The target is cytidine deaminase from Pseudomonadota.

Target sequence: MMEIPIQEMFKLAKQALKNAYVPLCKFPVGACIRTVEGQLFYGCNWENAATPLSQCAETSAISQMLSNGYRKISEVVLVAEKIDVCTPCGACRQRLFEFADDNVKIYACGIDGKINKIFELNELLPAAFRFDLKAAS

Starting binder: SLKEYYIGPYRAVMPNVFIVVAFEDEEGEIHAVVFRVNKDGTVEDIDDDYEKYSDEEKAEMREVAEEVARRNQ

A model of the two together, with the target as the first chain:
């Protein structure tokens, strides 16, 4: 059973997905992030002709979050048009870890709104790299 | 923080230019519809699933979205 707050995130992620720019891979993905303050940010993936310059949906959502002055993630929803369980790529797992605690949940939703899998960020990138900012002072 | 609106059986939030209106039906299933808020304050039904709802549900959800948009002008 999907709770109302997660269904809201799914709908925003799905709406973002509809605007994905994916002429090469044809693999639209949408993401929605909730901050610890309860704000919602969303994004879609987009490609560049030089494919290493392409950006994933999660990073697009993080960019929106940061541009609006929020920094801490509490939940993430991912939706891919063509698969039931979309997980973040390795780069985006690290990008999420920069702004999230280990136990942040990532909801992999199908395009129909069903939650097909829930991951904790820790299980996707165990022993993730973090700076120790106190030691670096 | 993101303000939550409770109007009748509906919950709504307005992140940026979208308003998401949600409710729980009699079977306990959760439904949500997305509206876009235009620069002139009107709302558009942009959700692919909107037409699956009854005329009464569509009218009620649109009224909720319009009220939330008005409160945020």
């Amino acid at each position: 059973m999907m709770e109302i707050p997660i269904q809201e995130m799914f709908k925003l992620a799905k709406q973002a997905l509809k605007n994905a720019y994916v002429p090469l891979c044809k693999f639209p993905v949408g993401a929605c992030i909730r901050t610890v303050e309860g704000q919602l940010f969303y994004g879609c993936n987009w490609e560049n002709a030089a494919t290493p310059l392409s950006q994933c949906a999660e990073t697009s959502a993080i960019s929106q979050m940061l541009s609006n002055g929020y920094r801490k993630i509490s939940e993430v929803v991912l939706v891919a048009e063509k698969i039931d369980v979309c997980t973040p790529c390795g780069a985006c797992r690290q990008r999420l870890f920069e702004f999230a605690d280990d136990n942040v949940k990532i909801y992999a939703c199908g395009i129909d709104g069903k939650i097909n899998k829930i991951f904790e960020l820790n299980e996707l990138l165990p022993a993730a790299f973090r700076f120790d900012l106190k030691a670096a002072s | 923080s993101l303000k939550e609106y409770y109007i009748g059986p509906y919950r709504a939030v307005m992140p940026n230019v979208f308003i998401v209106v949600a409710f729980e039906d009699e079977e306990g299933e959760i439904h949500a519809v997305v509206f876009r808020v235009n620069k002139d304050g009107t709302v558009e039904d942009i959700d692919d699933d909107y037409e699956k709802y009854s005329d009464e549900e569509k009218a009620e959800m649109r009224e909720v979205a319009e009220e939330v948009a008005r409160r945020n002008q």

All structures and binding effects here are computed, and only experiments could confirm them.

What do Ala22→Leu, Ala32→Val and Asp48→Ser do to the starting binder? Strand residues Ala22 and Ala32 touch target Ile4 and Lys11 respectively, and loop residue Asp48 forms a salt bridge with target Lys18. Predicted binding is far weaker, with no reliable pose. Crowding or the lost charge could be responsible.

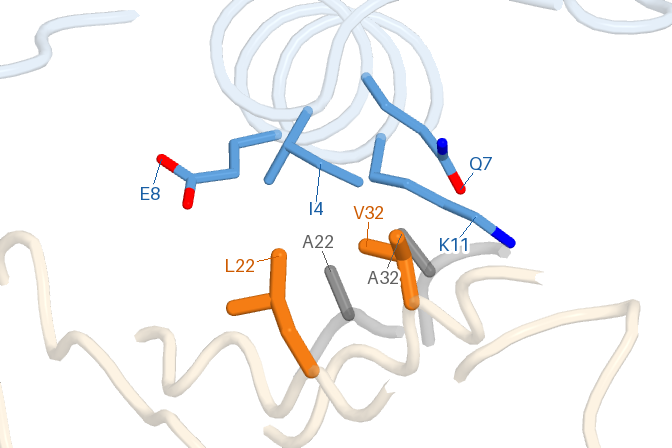
Ala32→Val and Ala22→Leu near target Ile4 and Lys11, with old side chains gray, new ones orange and target residues blue. In every panel, a dashed line is a polar contact in that particular model; the description keeps to bonds found in a majority of the models.

How does the binder fare with Leu2→Phe and Val34→Pro? Loop residue Leu2 rests against target Gln39 and Leu40, and strand residue Val34 against Lys11. This variant is predicted to bind far worse and cannot be placed with confidence. Proline may disrupt the strand, though its effect is not isolated.

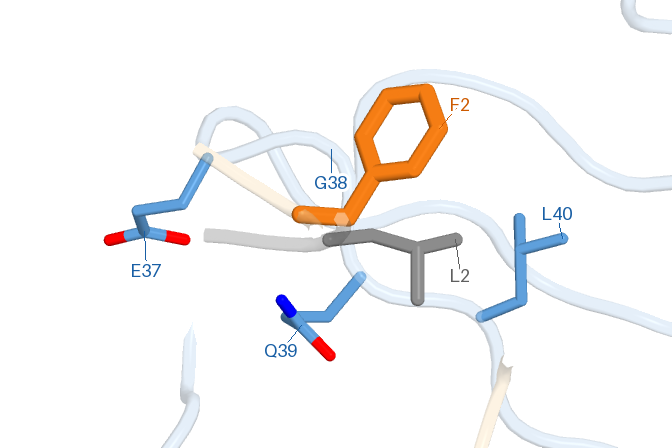
Leu2→Phe near target Gln39 and Leu40.

What about Ser1→Asn with Asp48→Leu? Ser1 makes a backbone hydrogen bond to target Gln39, while Asp48 pairs with Lys18. The pair is computed to be strongly unfavorable, leaving the pose uncertain. Removing a negative charge beside a lysine is one plausible cause.

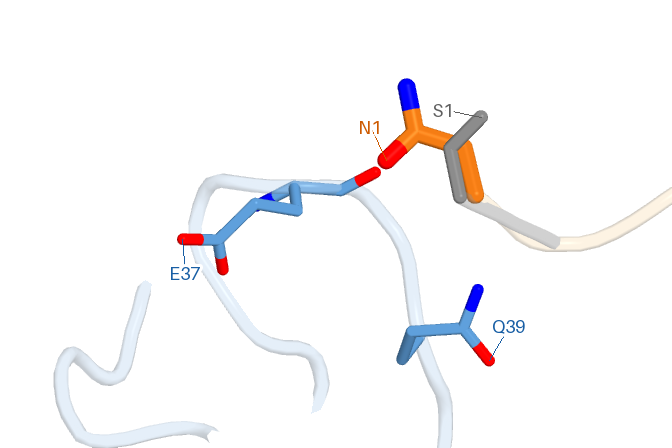
Ser1→Asn near target Glu37 and Gln39.

What happens with Pro15→Ala? This strand proline touches target Leu12 and Leu40. The variant is predicted to bind better and becomes the parent, the design on which further substitutions are made. Ala15 keeps only the Leu12 contact, but binder Asn16 now touches and hydrogen-bonds to target Tyr42. Removing proline's ring may let the backbone settle closer to Tyr42.

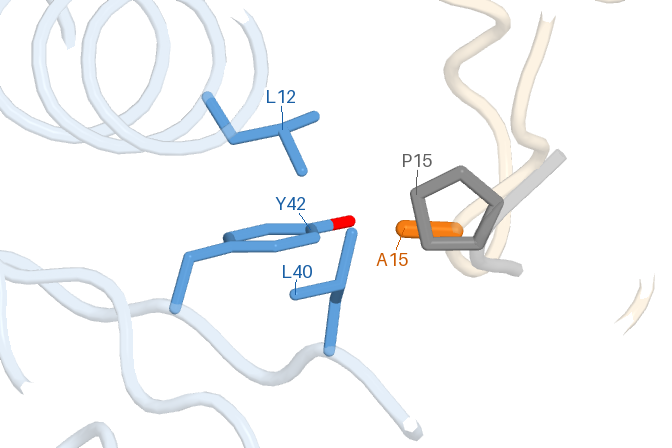
Pro15→Ala with target Leu12, Leu40 and Tyr42.

Does Ile46→Val alter binding? The loop isoleucine lies against target Gln15. Predicted binding is essentially unchanged, so the parent stays. Val46 trades that contact for a backbone hydrogen bond to target Lys18, and binder Val34 gains contact with Lys11, perhaps an even exchange.

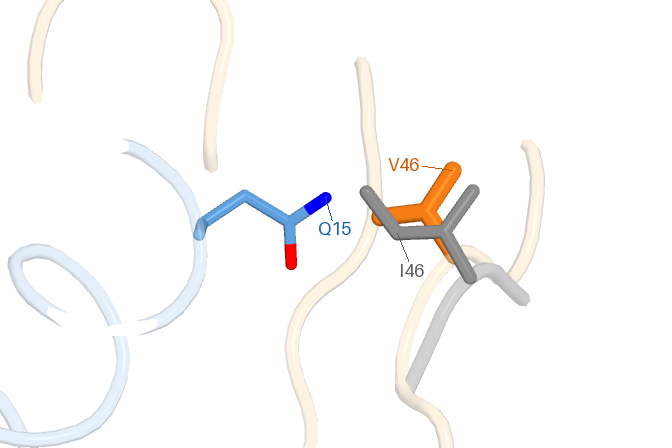
Ile46→Val beside target Gln15.

What follows from Ala22→Thr and Glu24→Pro, both in one strand? Ala22 only grazes target Ile4 and Glu8, and Glu24 has no lasting contact. The variant scores below the parent in predicted binding. Thr22 meets Ile4 and Pro24 remains out of contact, while binder Arg11 stops lying against Glu8. Proline might distort the strand, but either substitution could be the cause.

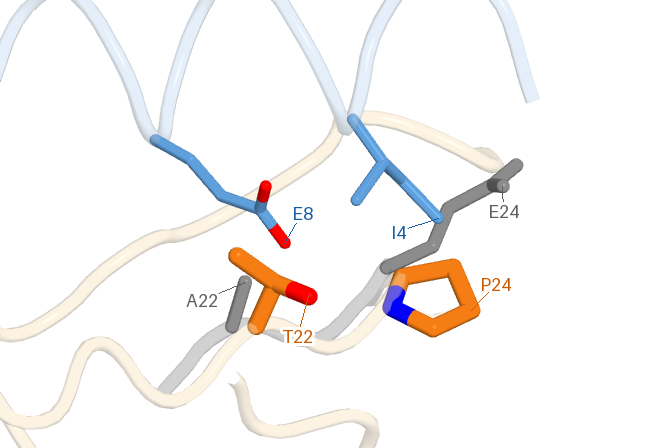
Ala22→Thr and Glu24→Pro with target Ile4 and Glu8.

How do Arg11→Val and Asp47→His compare with the parent? Strand residue Arg11 touches target Ile4 and forms a salt bridge with Glu8, though it sits near the like-charged Arg34. Loop residue Asp47 pairs with target Lys11. Predicted binding is much weaker, and no dependable pose emerges. Removing two salt-bridging side chains at once probably contributes.

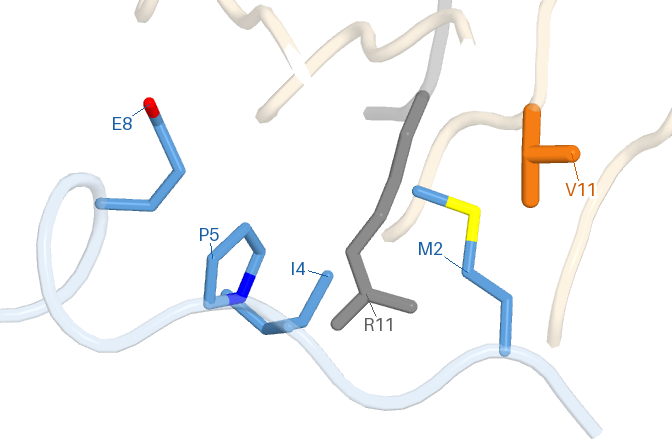
Arg11→Val near target Ile4 and Glu8.

And Arg11→Phe with Ala15→Val? Arg11 contacts target Ile4 and Glu8, and Ala15 touches Leu12. The variant is predicted to bind more weakly. Phe11 retains Ile4 but loses Glu8, while Val15 reaches Leu12, Leu40 and Tyr42. The added nonpolar contact may not repay the lost salt bridge.

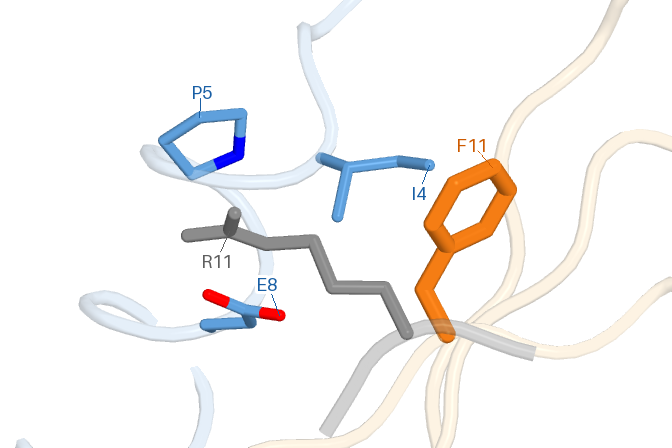
Arg11→Phe near target Ile4 and Glu8.

What is the effect of Leu2→Ser and Phe18→Leu? Leu2 now touches target Gly38, and strand residue Phe18 covers Leu12, Gln15 and Tyr42. The pair is computed to be favorable and is carried forward. Ser2 hydrogen-bonds to target Gln39 and the backbone of Leu40, and Leu18 keeps all of phenylalanine's partners. The binder's hydrogen bond to Tyr42 passes from Asn16 to the Ala15 backbone. A small polar residue may suit the exposed target strand, though neither substitution is tested alone.

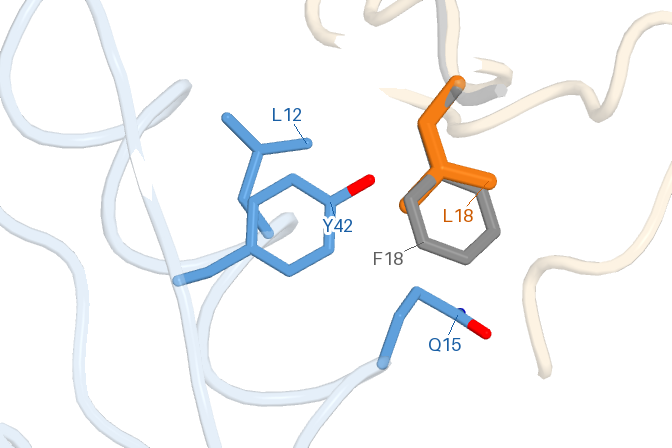
Phe18→Leu with target Leu12, Gln15 and Tyr42.

What comes of Asp47→Lys and Asp48→Trp? These aspartates pair with target Lys11 and Lys18. The variant scores far below the parent in predicted binding. Lys47 makes no lasting contact, while Trp48 lies against target Lys14 and Lys18 and hydrogen-bonds to Gln15. This lysine-rich helix probably prefers negative charge to aromatic bulk or another lysine.

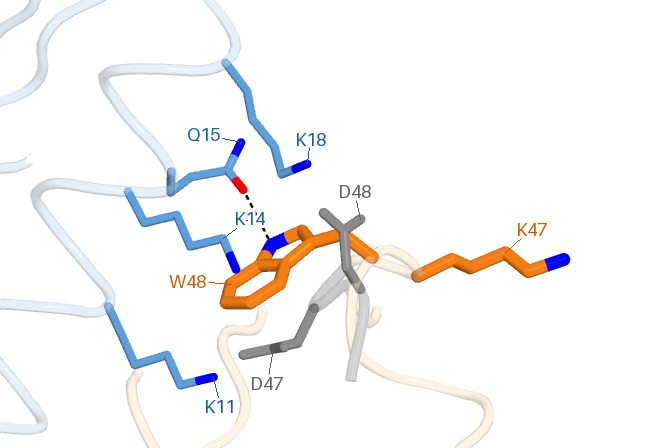
Asp48→Trp and Asp47→Lys with target Lys11, Lys14, Gln15 and Lys18.

How does Val20→Ala affect binding? This strand valine sits against target Glu8, Lys11 and Leu12. The variant is predicted to bind worse. Ala20 reaches only Glu8, which suggests it is too small to fill the space against the helix.

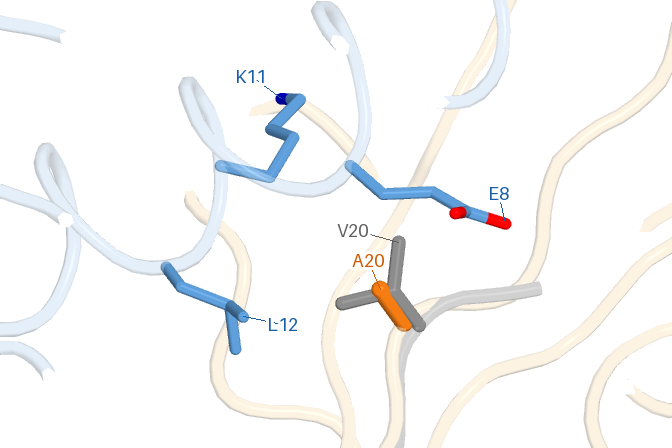
Val20→Ala with target Glu8, Lys11 and Leu12.

Where do Val13→Leu and Asp47→Gly lead? Strand residue Val13 touches target Glu8 and Leu40, and Asp47 pairs with Lys11. Predicted binding is weaker. Leu13 keeps both partners, whereas Gly47 merely brushes Gln15 and Lys18. The missing salt bridge is the likelier cause, although binder Asp48 gains one with Lys14.

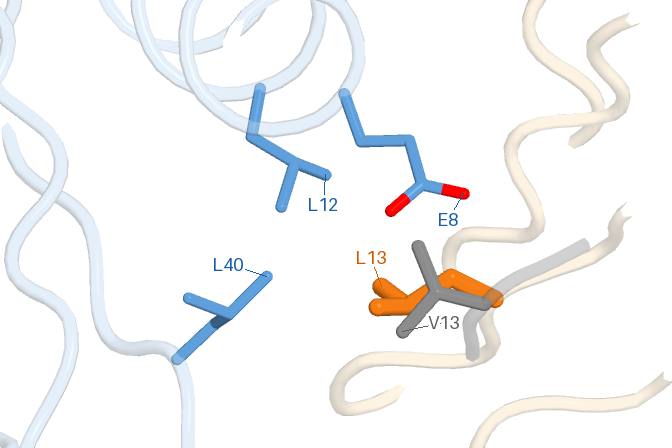
Val13→Leu with target Glu8, Leu12 and Leu40.

What does Val34→Trp do? The valine lies against target Lys11 and Gln15. The substitution is computed to be highly unfavorable, and the binder finds no trustworthy position. The large indole ring probably cannot fit between strand and helix.

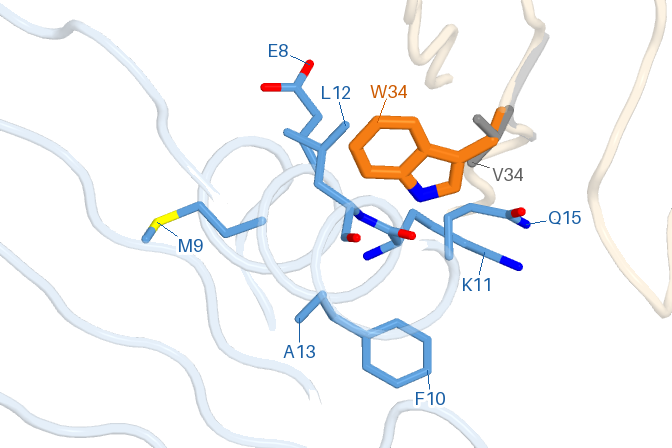
Val34→Trp laid onto the parent's pose, near target Lys11, Leu12 and Gln15.

How about the strand substitutions Ala12→Ile and Val20→Ile? Ala12 skims target Glu8, while Val20 meets Glu8, Lys11 and Leu12. The variant is predicted to bind much more weakly. Ile12 has no persistent contact, Ile20 loses Lys11, and binder Val13 and Ala22 lose Leu40 and Ile4 respectively. Extra bulk at either position may shift the sheet.

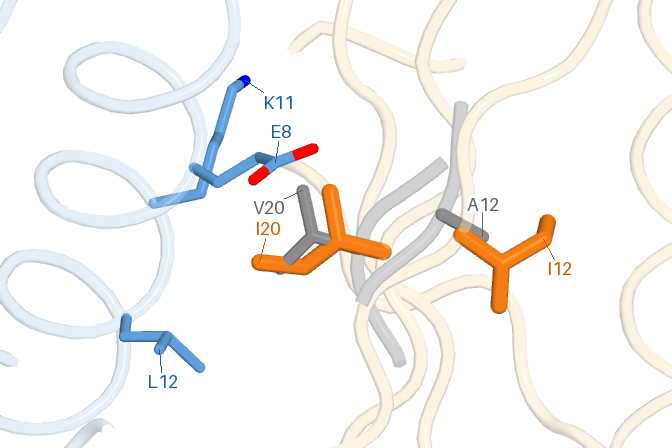
Val20→Ile and Ala12→Ile with target Glu8, Lys11 and Leu12.

What results from Ala15→Gly, Val20→Leu and Ile46→Val? The backbones of Ala15 and Ile46 hydrogen-bond to target Tyr42 and Lys18 respectively. Ile46 also touches Gln15, and Val20 meets Glu8, Lys11 and Leu12. Predicted binding is far weaker, with no convincing pose. Since Val46 was neutral in an earlier parent, glycine's flexibility or leucine's size is more suspect.

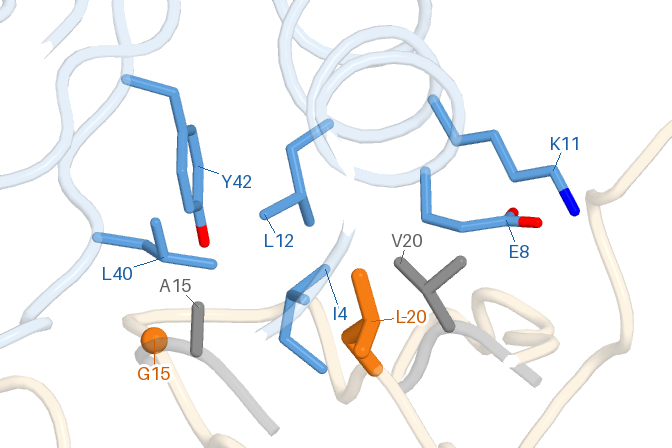
Val20→Leu and Ala15→Gly with target Glu8, Lys11, Leu12 and Tyr42.

How do Ile46→Met and Asp47→Thr fare? Ile46 contacts target Gln15 and Lys18, and Asp47 pairs with Lys11. The variant is predicted to bind worse. Met46 preserves isoleucine's contacts, but Thr47 hardly reaches Lys11, and binder Asp49 also loses its salt bridge there. Poorer charge pairing is the probable reason.

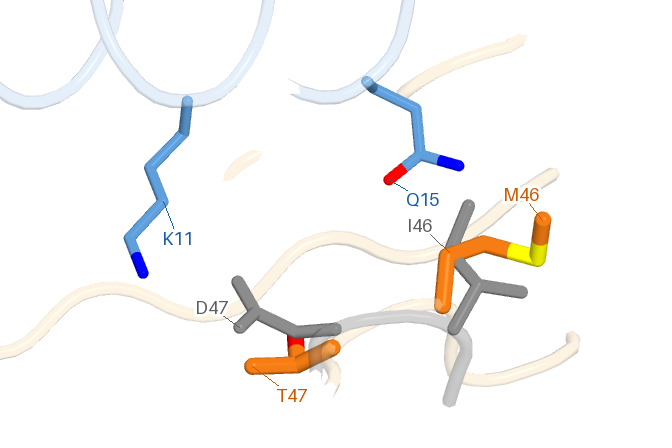
Ile46→Met and Asp47→Thr with target Lys11 and Gln15.

What about Phe23→Ala together with Ile46→Val? Strand residue Phe23 has no regular contact with the target, while Ile46 touches Gln15 and hydrogen-bonds to Lys18. This variant is predicted to bind more tightly and becomes the parent. The Val46 backbone hydrogen-bonds to both Gln15 and Lys18, Ala23 grazes Ile4, and binder Ile30 gains target Glu3. Val46 alone made no difference earlier, so the gain may depend on Ala23 or on the changed parent.

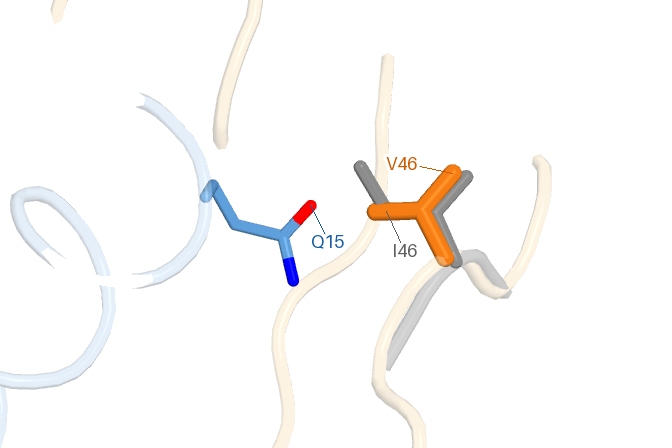
Ile46→Val beside target Gln15.

What happens with the loop substitutions Pro9→Lys, Val17→Asn and Glu27→Lys? Val17 lightly brushes target Tyr42, and the other two make no sustained contact. Predicted binding is stronger, and all three are kept. The new residues make no more contact than the old ones, but binder Asn16 again touches and hydrogen-bonds to Tyr42. The effect may be indirect, as their own contacts do not explain it.

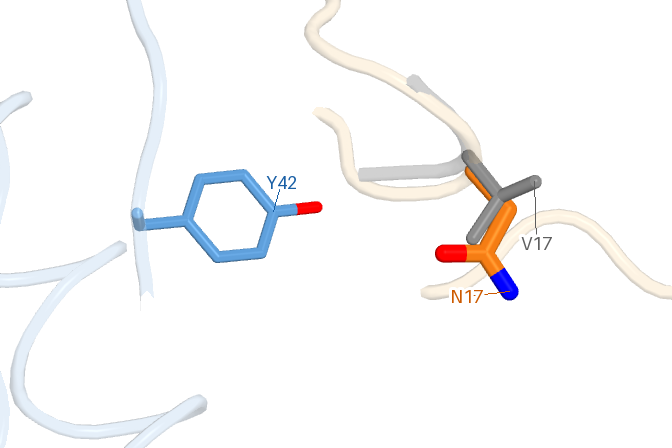
Val17→Asn near target Tyr42.

This last variant is the best overall, predicted to bind far better than the starting binder and with a confidently modelled interface. It carries Leu2→Ser, Pro9→Lys, Pro15→Ala, Val17→Asn, Phe18→Leu, Phe23→Ala, Glu27→Lys and Ile46→Val.

Final binder: SSKEYYIGKYRAVMANNLIVVAAEDEKGEIHAVVFRVNKDGTVEDVDDDYEKYSDEEKAEMREVAEEVARRNQ

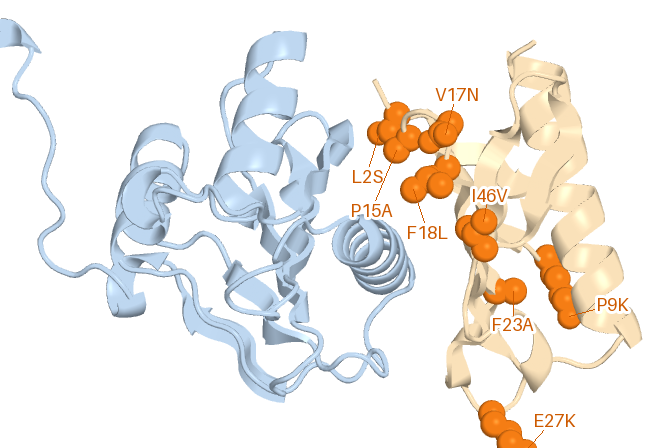
The final complex, with the target pale blue, the binder pale orange and side chains that differ from the start as orange spheres.

Against this target, the predictions favor a sheet of modest nonpolar side chains laid along the helix from Ile4 to Gln15. Binder Val13, Leu18, Val20, Ala22, Ile30 and Val34 supply that surface. Fit appears to matter more than bulk: alanine at 20 and tryptophan at 34 are each unfavorable alone.

The predictions also favor matched charges, with binder Arg11 facing target Glu8, and Asp47, Asp48 and Asp49 facing Lys11, Lys14 and Lys18. Every variant replacing Arg11, Asp47 or Asp48 has weaker predicted binding, though each carries other substitutions too. Hydrogen bonds complete the interface, from binder Ser2 to target Gln39 and Leu40, from Ala15 and Asn16 to Tyr42, and from the backbones of Ala32 and Val46 to the helix. The modelled results argue for keeping those charges and a small alanine at 15, and for avoiding proline in the strands and large side chains where sheet meets helix.